# Shaping a nanobody against a Streptomyces ASCH domain protein

The starting design is a 124-residue nanobody that lays all three CDR loops against an ASCH domain-containing protein from Streptomyces. All structures and binding outcomes here come from calculation, not experiment.

Target: MNSQSLYFHPDYLDAVRAGRKTTTVRFRDPVEVGPVSLVFELDEEVILPGVVTQLTGKTVAQLSEADARADGFRDLTELHGRLRHHYPDIGPADHITVVHFRPVH

Starting nanobody: QVQLVESGGGLVQAGGSLRLSCAASRRIFNNYPMAWFRQAPGKEREFVAKIALFTGKTTYGDSVKGRFTISRDNAEYLVYLQMDSLKPEDTAVYYCAAGGKPGNPRLPENYNYWGQGTQVTVSS

Here is the predicted structure of the unmutated complex.
């Protein structure tokens, strides 16, 4: 596999385009720095070229309010709620990756 | 390393029903959209169904619309294919697949992860 993709709920397309969402939290996903396709699951997929610029490892418990805002959320409560919805087994001691990215052009 | 495992295949009479299951690793299940493909002898892999990762929206191949239903069990990390009103033309090896490449979801080359397949045989 020579390319990587990050899949997003379509609700995040505007926030990513606007630069309000510059990170995504991933659990058990081997992501690499470098080129990435940002894929939004609309009725027809919208694909933005992008780049992963940085990876930060931490536990769920170590997520901050700044992490939540970079992920495009109002606060940690919203971020945690989205994580538990998507990863039902996730807990505070679990290791996650904060993936820093941006769309290109 | 086994990441996707199909089960539930078998022999069934035309007009009957069968449910296939795909057990996926948590890594695959939580990070990629999932799909079913099938391959009859001497034919290319044919798209059957896809379920979106976040929205749960479903897409079907034209030959199975209205007869087959794809669904997810998030608690058990299972994807199902409910096959109703089965026809002899549905006879094939059925494969569970998970994406990793953007592109047309009907194309098998856009899926990086594949199960070993389960045989479905529909007798007349």
């Amino acid at each position: 596999m020579n390319s990587q993709s990050l899949y997003f709920h379509p609700d995040y397309l505007d926030a990513v385009r606007a630069g309000r969402k510059t990170t995504t939290v991933r659990f058990r996903d081997p992501v690499e720095v470098g080129p990435v396709s940002l894929v939004f699951e609309l009725d027809e997929e919208v694909i933005l070229p992008g780049v992963v610029t940085q990876l930060t490892g931490k536990t769920v418990a170590q997520l901050s309010e700044a992490d939540a805002r970079a992920d495009g959320f109002r606060d940690l409560t919203e971020l945690h709620g989205r994580l538990r919805h998507h990863y039902p087994d996730i807990g505070p001691a679990d290791h996650i990756t904060v993936v820093h990215f941006r769309p290109v052009h | 390393q086994v990441q996707l495992v199909e089960s539930g295949g078998g022999l069934v009479q035309a007009g009957g029903s069968l449910r296939l299951s795909c057990a996926a690793s948590r890594r695959i299940f939580n990070n990629y959209p999932m799909a079913w493909f099938r391959q009859a002898p001497g034919k290319e892999r044919e798209f059957v169904a896809k379920i979106a990762l976040f929205t749960g929206k479903t897409t079907y191949g034209d030959s199975v619309k209205g007869r087959f239903t794809i669904s997810r069990d998030n608690a058990e990390y299972l994807v199902y294919l409910q096959m109703d009103s089965l026809k002899p033309e549905d006879t094939a090896v059925y494969y569970c697949a998970a994406g990793g490449k953007p592109g047309n979801p009907r194309l098998p080359e856009n899926y990086n992860y594949w199960g070993q397949g389960t045989q479905v045989t529909v007798s007349s």

Residues are numbered sequentially along each chain, not by an antibody scheme. The binder's CDR1 lies along target R28 to P30 and reaches H86, Y87 and D89. In CDR2, F54 nestles against target Y7, F8, H9 and H86, while K50 and K57 form salt bridges with target E45 and D43. CDR3 hydrogen-bonds through its backbone to the target strand carrying S5 and Y7.

## F54Y

What does a hydroxyl on the binder's CDR2 phenylalanine do?

Result: F54Y is predicted to be harmless, but no real gain. Tyrosine keeps the ring's packing and the backbone hydrogen bond to target E41, and adds a bond to the backbone of target Y7. Binder Y32 loses its contact with Y7, which may offset that. The starting design remains the running best.

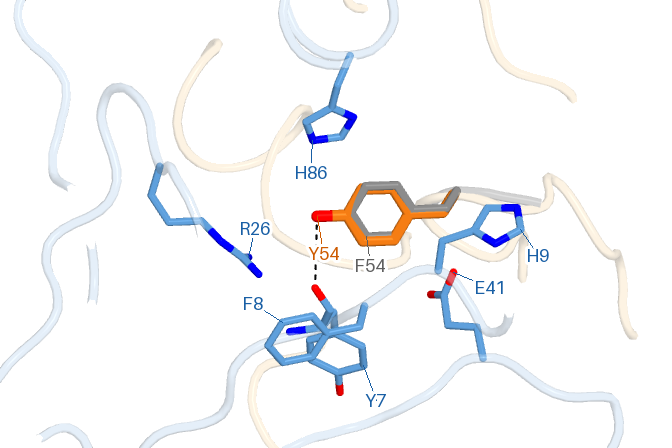
F54Y beside target Y7, F8, H9, E41 and H86, with the old side chain gray, the new one orange and target residues blue. Dashes in these pictures mark polar contacts in a single prediction; a bond that most other predictions lack is treated as absent in the text.

## Y113K

What if a CDR3 tyrosine becomes a positively charged lysine?

Result: Computed binding stays about level. Neither side chain touches the target steadily. Binder Y32 and G100 lose contacts with target Y7 and S5 at no evident cost, and the mutation is left behind.

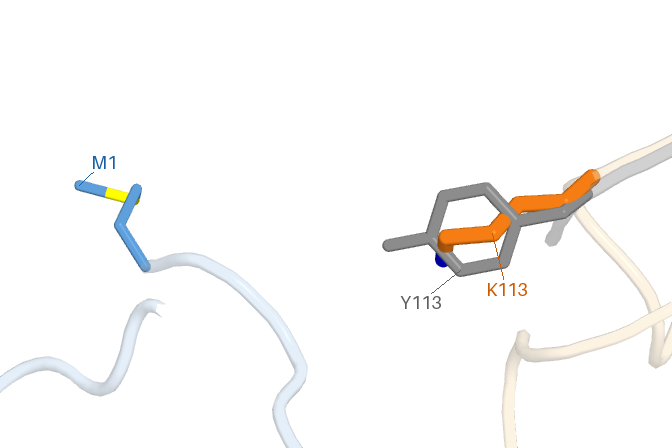
Y113K near target M1.

## N30S

How does a shorter polar side chain fare in CDR1?

Result: N30S is predicted to strengthen binding, and this candidate becomes the running best. Like asparagine, serine bonds through its backbone to target H86 and rests against Y87, while binder R27 leaves target R28. The contacts offer no clear explanation, though serine may fit more easily.

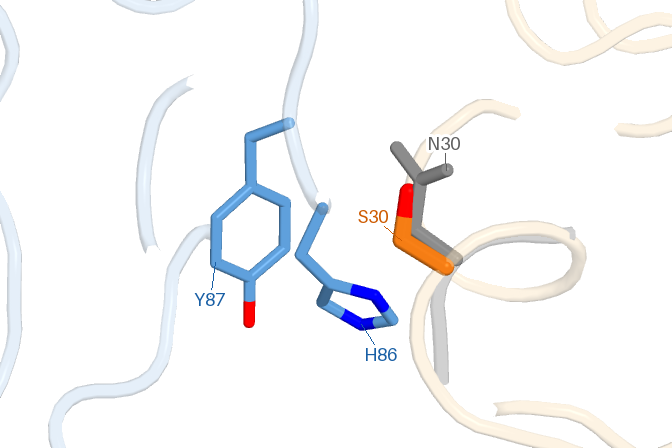
N30S beside target H86 and Y87.

## P102M

What happens when a CDR3 proline gives way to a long, flexible methionine?

Result: Computed binding goes down, so proline stays. Both residues lie against target I47. CDR1 even gains contacts, with binder R27 meeting target R28 and N31 bonding to F27 and Y87. The cost may come from extra length or lost loop rigidity.

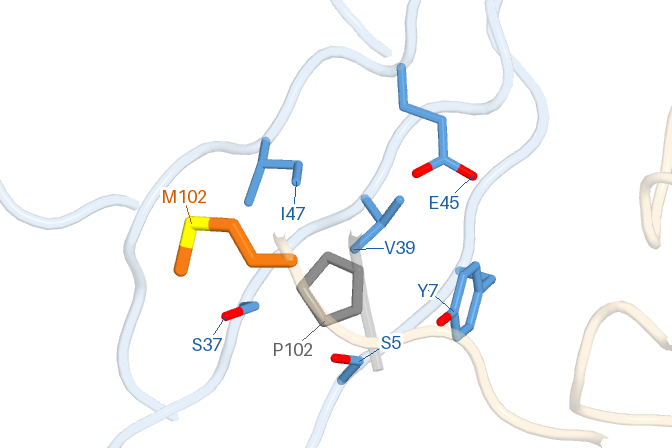
P102M among target Y7, V39, E45 and I47.

## G56D

How does CDR2 respond to aspartate in place of glycine?

Result: The calculation is indifferent to G56D. Neither residue makes a lasting target contact, so the new charge apparently has no partner. The running best is unchanged.

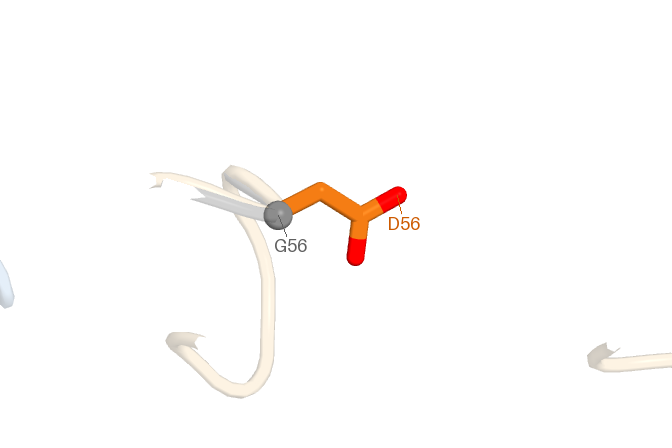
G56D, with no target residue close enough to be drawn.

## F54R

What if the ring at binder position 54 is exchanged for arginine?

Result: This candidate is expected to be a weaker binder and is set aside. Arginine hydrogen-bonds to target H86 and the backbone of Y7, but gives up the ring's packing on Y7 and brings its charge close to target R26. Repulsion and lost aromatic contact probably outweigh the new bonds.

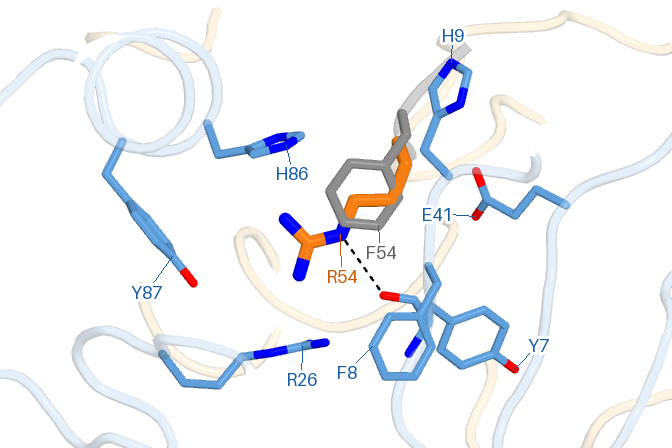
F54R among target Y7, F8, H9, R26, E41 and H86.

## S30A

What follows from removing the hydroxyl of binder S30?

Result: S30A is predicted to be harmful, so serine stays. Alanine retains the backbone bond to target H86 and the contact with Y87, leaving the drop unexplained. Since serine outperforms both asparagine and alanine, the site seems to suit something both small and polar.

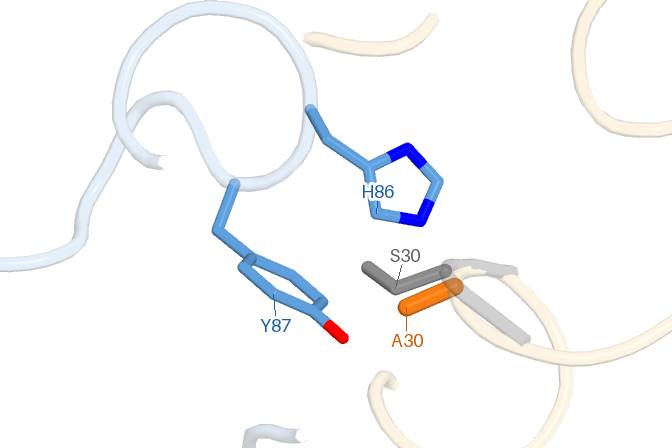
S30A beside target H86 and Y87.

## R27Q

What does neutral glutamine do in place of a CDR1 arginine?

Result: Computed binding hardly moves. Glutamine keeps the contact with target P30 and adds R28. Elsewhere, binder P102 reaches target V39 and T55 leaves H9. The positive charge appears dispensable, but the mutation is not carried forward.

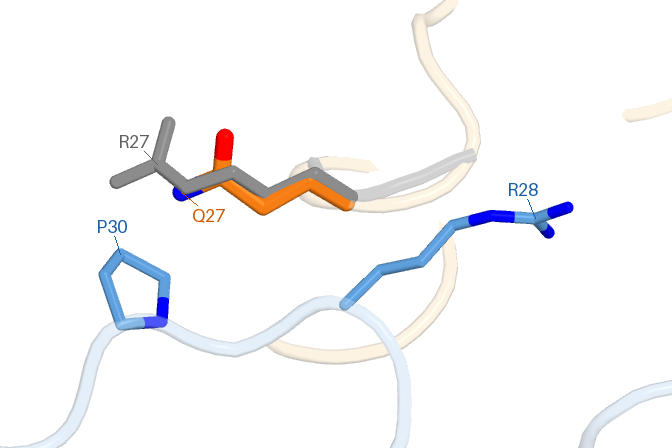
R27Q beside target R28 and P30.

## F54Y and P102G

What happens with tyrosine in CDR2 and glycine in CDR3 together?

Result: The pair is favored by the calculation, and both mutations join N30S in the running best. Y54 again bonds to the backbone of target Y7. G102 gives up proline's contact with target I47 but forms a backbone hydrogen bond to Y7, as G100 now does too. Binder R27 and N31 pick up target R28 and Y87.

Unlike proline, glycine has a backbone NH and great flexibility, which may let the loop settle along the strand. F54Y alone made little difference earlier, but P102G is never tested alone, so the credit stays with the pair.

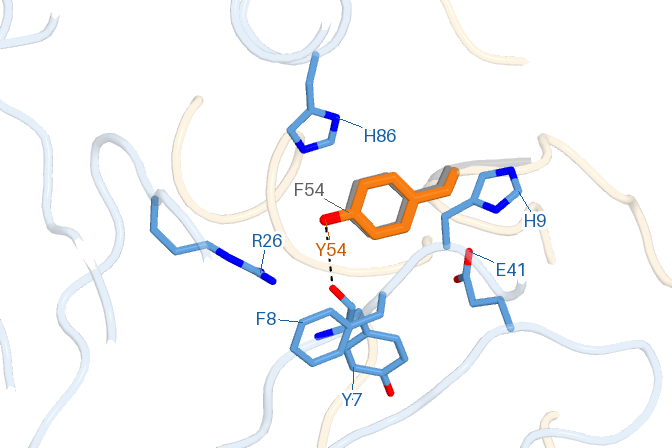
F54Y among target Y7, F8, H9, E41 and H86.

## Y32N and A52Y

What if CDR1 loses a tyrosine while CDR2 gains one?

Result: Together the mutations are predicted to be harmless, with no advance on the running best, and neither is kept. N32 abandons target Y7, and G100 loses its bond there. Where alanine only grazed target E41, Y52 presses against E41 and E45 and hydrogen-bonds to E45. Binder Y54 and T55 also engage E41 more. Gains and losses may cancel.

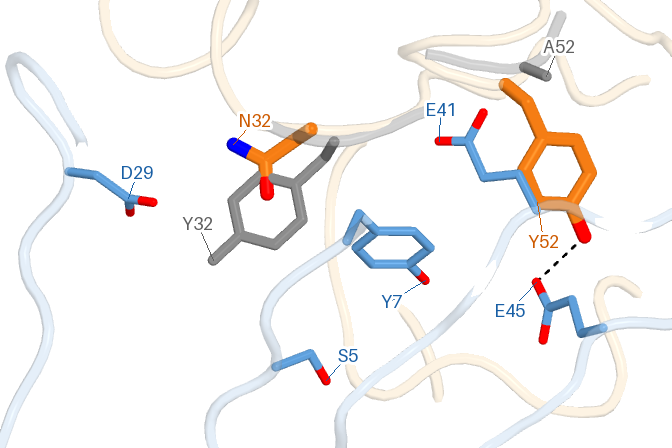
A52Y and Y32N with target Y7, D29, E41 and E45.

## G102W

How does the largest side chain fare at binder position 102?

Result: Computed binding falls sharply, and glycine stays. The calculation finds no reliable pose, so the new contacts are unknown. Glycine's backbone bonds to target Y7, and the results for methionine and tryptophan together suggest that bulk obstructs such a close approach.

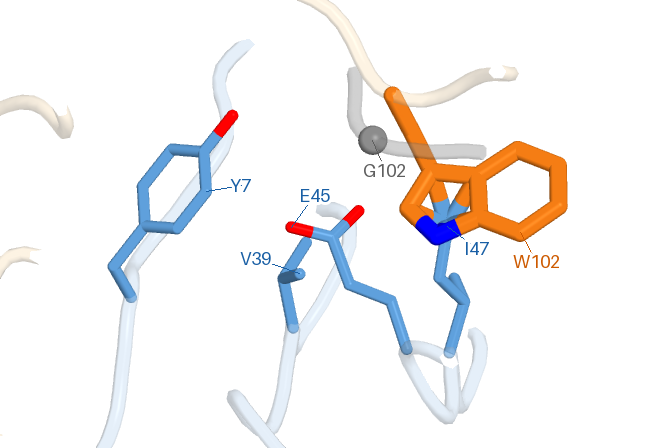
G102W with target Y7, V39, E45 and I47.

## N112T

What about threonine for an asparagine late in CDR3?

Result: Predicted binding is essentially unchanged. Neither residue holds a contact with the target, which probably explains why. The running best keeps asparagine.

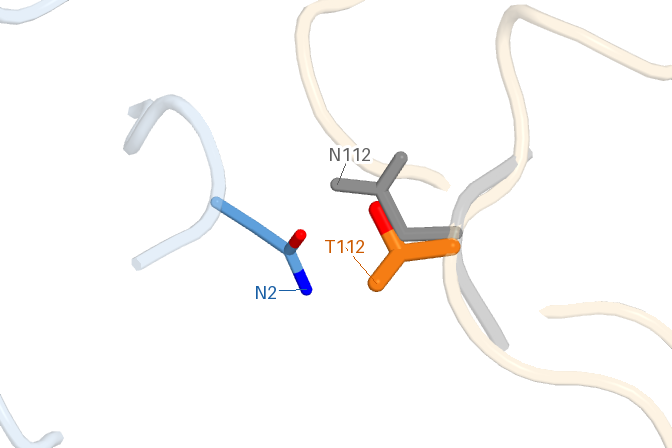
N112T near target N2.

## L53F

What if the CDR2 leucine becomes an aromatic ring?

Result: L53F is predicted to weaken binding greatly, and leucine stays. Phenylalanine keeps the backbone bond to target E41 but loses leucine's packing on H86. Binder S30 and G100 also lose their bonds to H86 and Y7, although K101 gains one to S5. The rigid ring likely fits poorly and unsettles the neighboring loops.

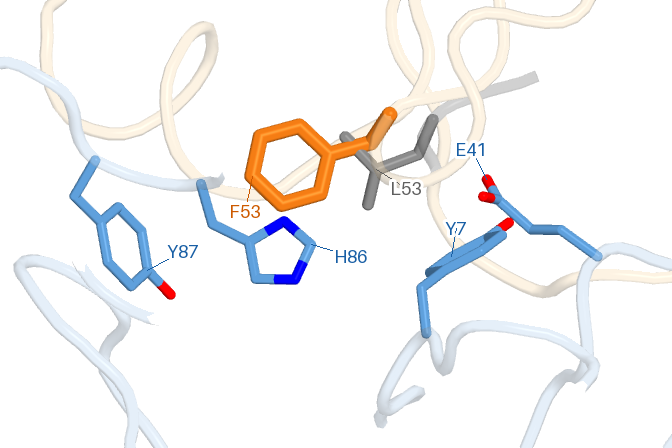
L53F among target Y7, E41, H86 and Y87.

## R27K and G100S

How do lysine in CDR1 and serine in CDR3 act together?

Result: The calculation disfavors the pair, and both are dropped. K27 still touches target P30 but no longer R28. S100 keeps the backbone bond to target Y7 and adds a side-chain bond, but loses S5. The earlier tolerance of glutamine at 27 casts some suspicion on G100S, yet neither mutation is isolated.

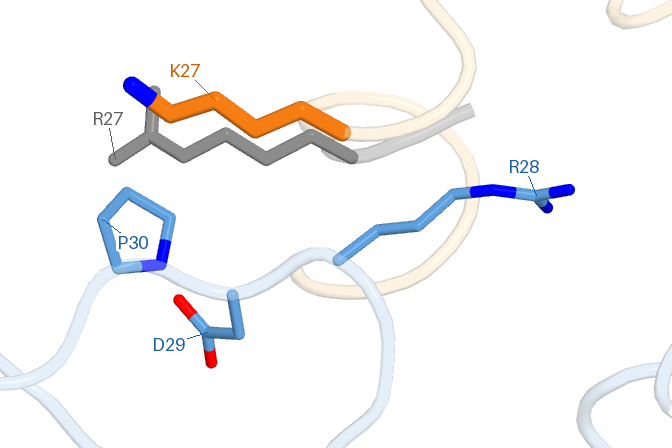
R27K beside target R28, D29 and P30.

## G103Y

What does tyrosine do in place of another CDR3 glycine?

Result: G103Y is predicted to be harmful and is not kept. The ring lies against target I47, but glycine's backbone bond to E45 disappears, as do those from G100 to S5 and from G102 to Y7. The added bulk seems to pry the loop from the target.

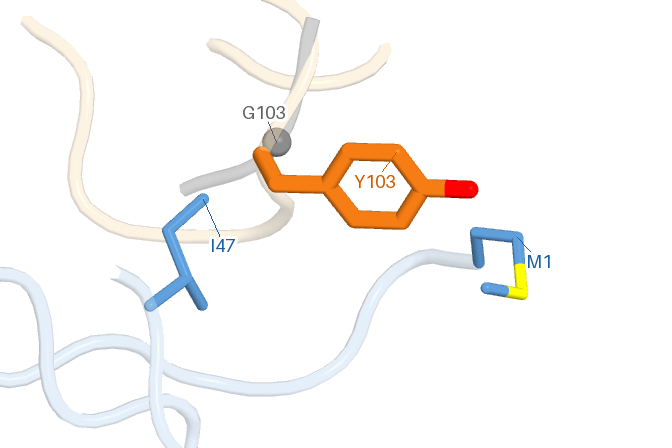
G103Y near target M1 and I47, with the old binder laid onto the new pose.

## A52Q

What if the alanine in CDR2 grows into glutamine?

Result: This candidate is expected to be a stronger binder and becomes the running best. Alanine hardly reaches target E41, whereas glutamine lies against it and hydrogen-bonds to the backbone of L42. A flexible, neutral amide plausibly suits this acidic loop. The gain comes despite binder R27 and N31 losing contacts with target R28 and Y87.

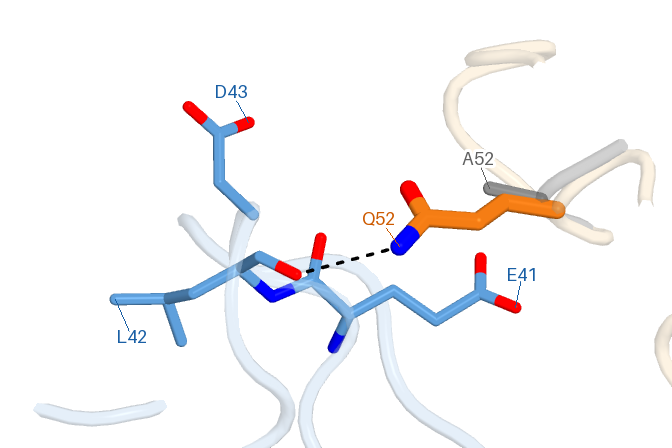
A52Q beside target E41, L42 and D43.

## The final design

The best design overall carries N30S, A52Q, F54Y and P102G. It is predicted to bind far more strongly than the start, with a confidently modelled interface.

Final nanobody: QVQLVESGGGLVQAGGSLRLSCAASRRIFSNYPMAWFRQAPGKEREFVAKIQLYTGKTTYGDSVKGRFTISRDNAEYLVYLQMDSLKPEDTAVYYCAAGGKGGNPRLPENYNYWGQGTQVTVSS

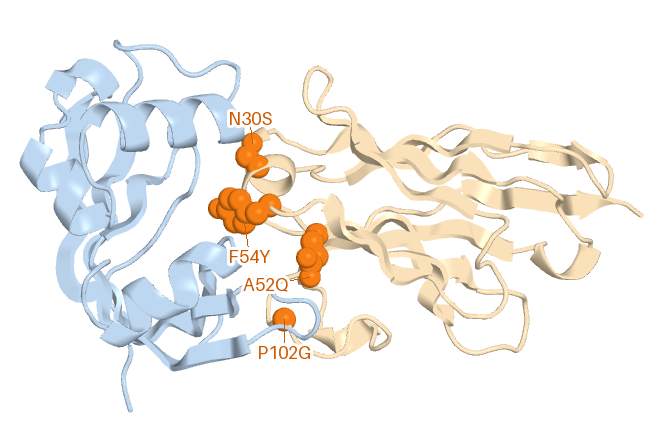
The final complex, with the target pale blue, the binder pale orange and the side chains that differ from the start as orange spheres.

## What does this target want from a binder?

In CDR2, the predictions favor an aromatic ring at binder position 54 against target Y7, F8, H9 and H86, leucine at 53 against H86, and glutamine at 52 reaching the E41–L42 loop. In CDR1 they favor small, polar serine at 30, beside target H86 and Y87. In CDR3 they favor glycines at 100, 102 and 103, whose backbone bonds to target S5, Y7 and E45. Salt bridges from binder R26 and K50 to target D89 and E45 persist, though no candidate tests them.

Substitutions at binder positions 56, 112 and 113 make little computed difference. What the predictions advise against is positive charge at 54 near target R26, phenylalanine at 53, alanine at 30, and bulky side chains at 102 or 103.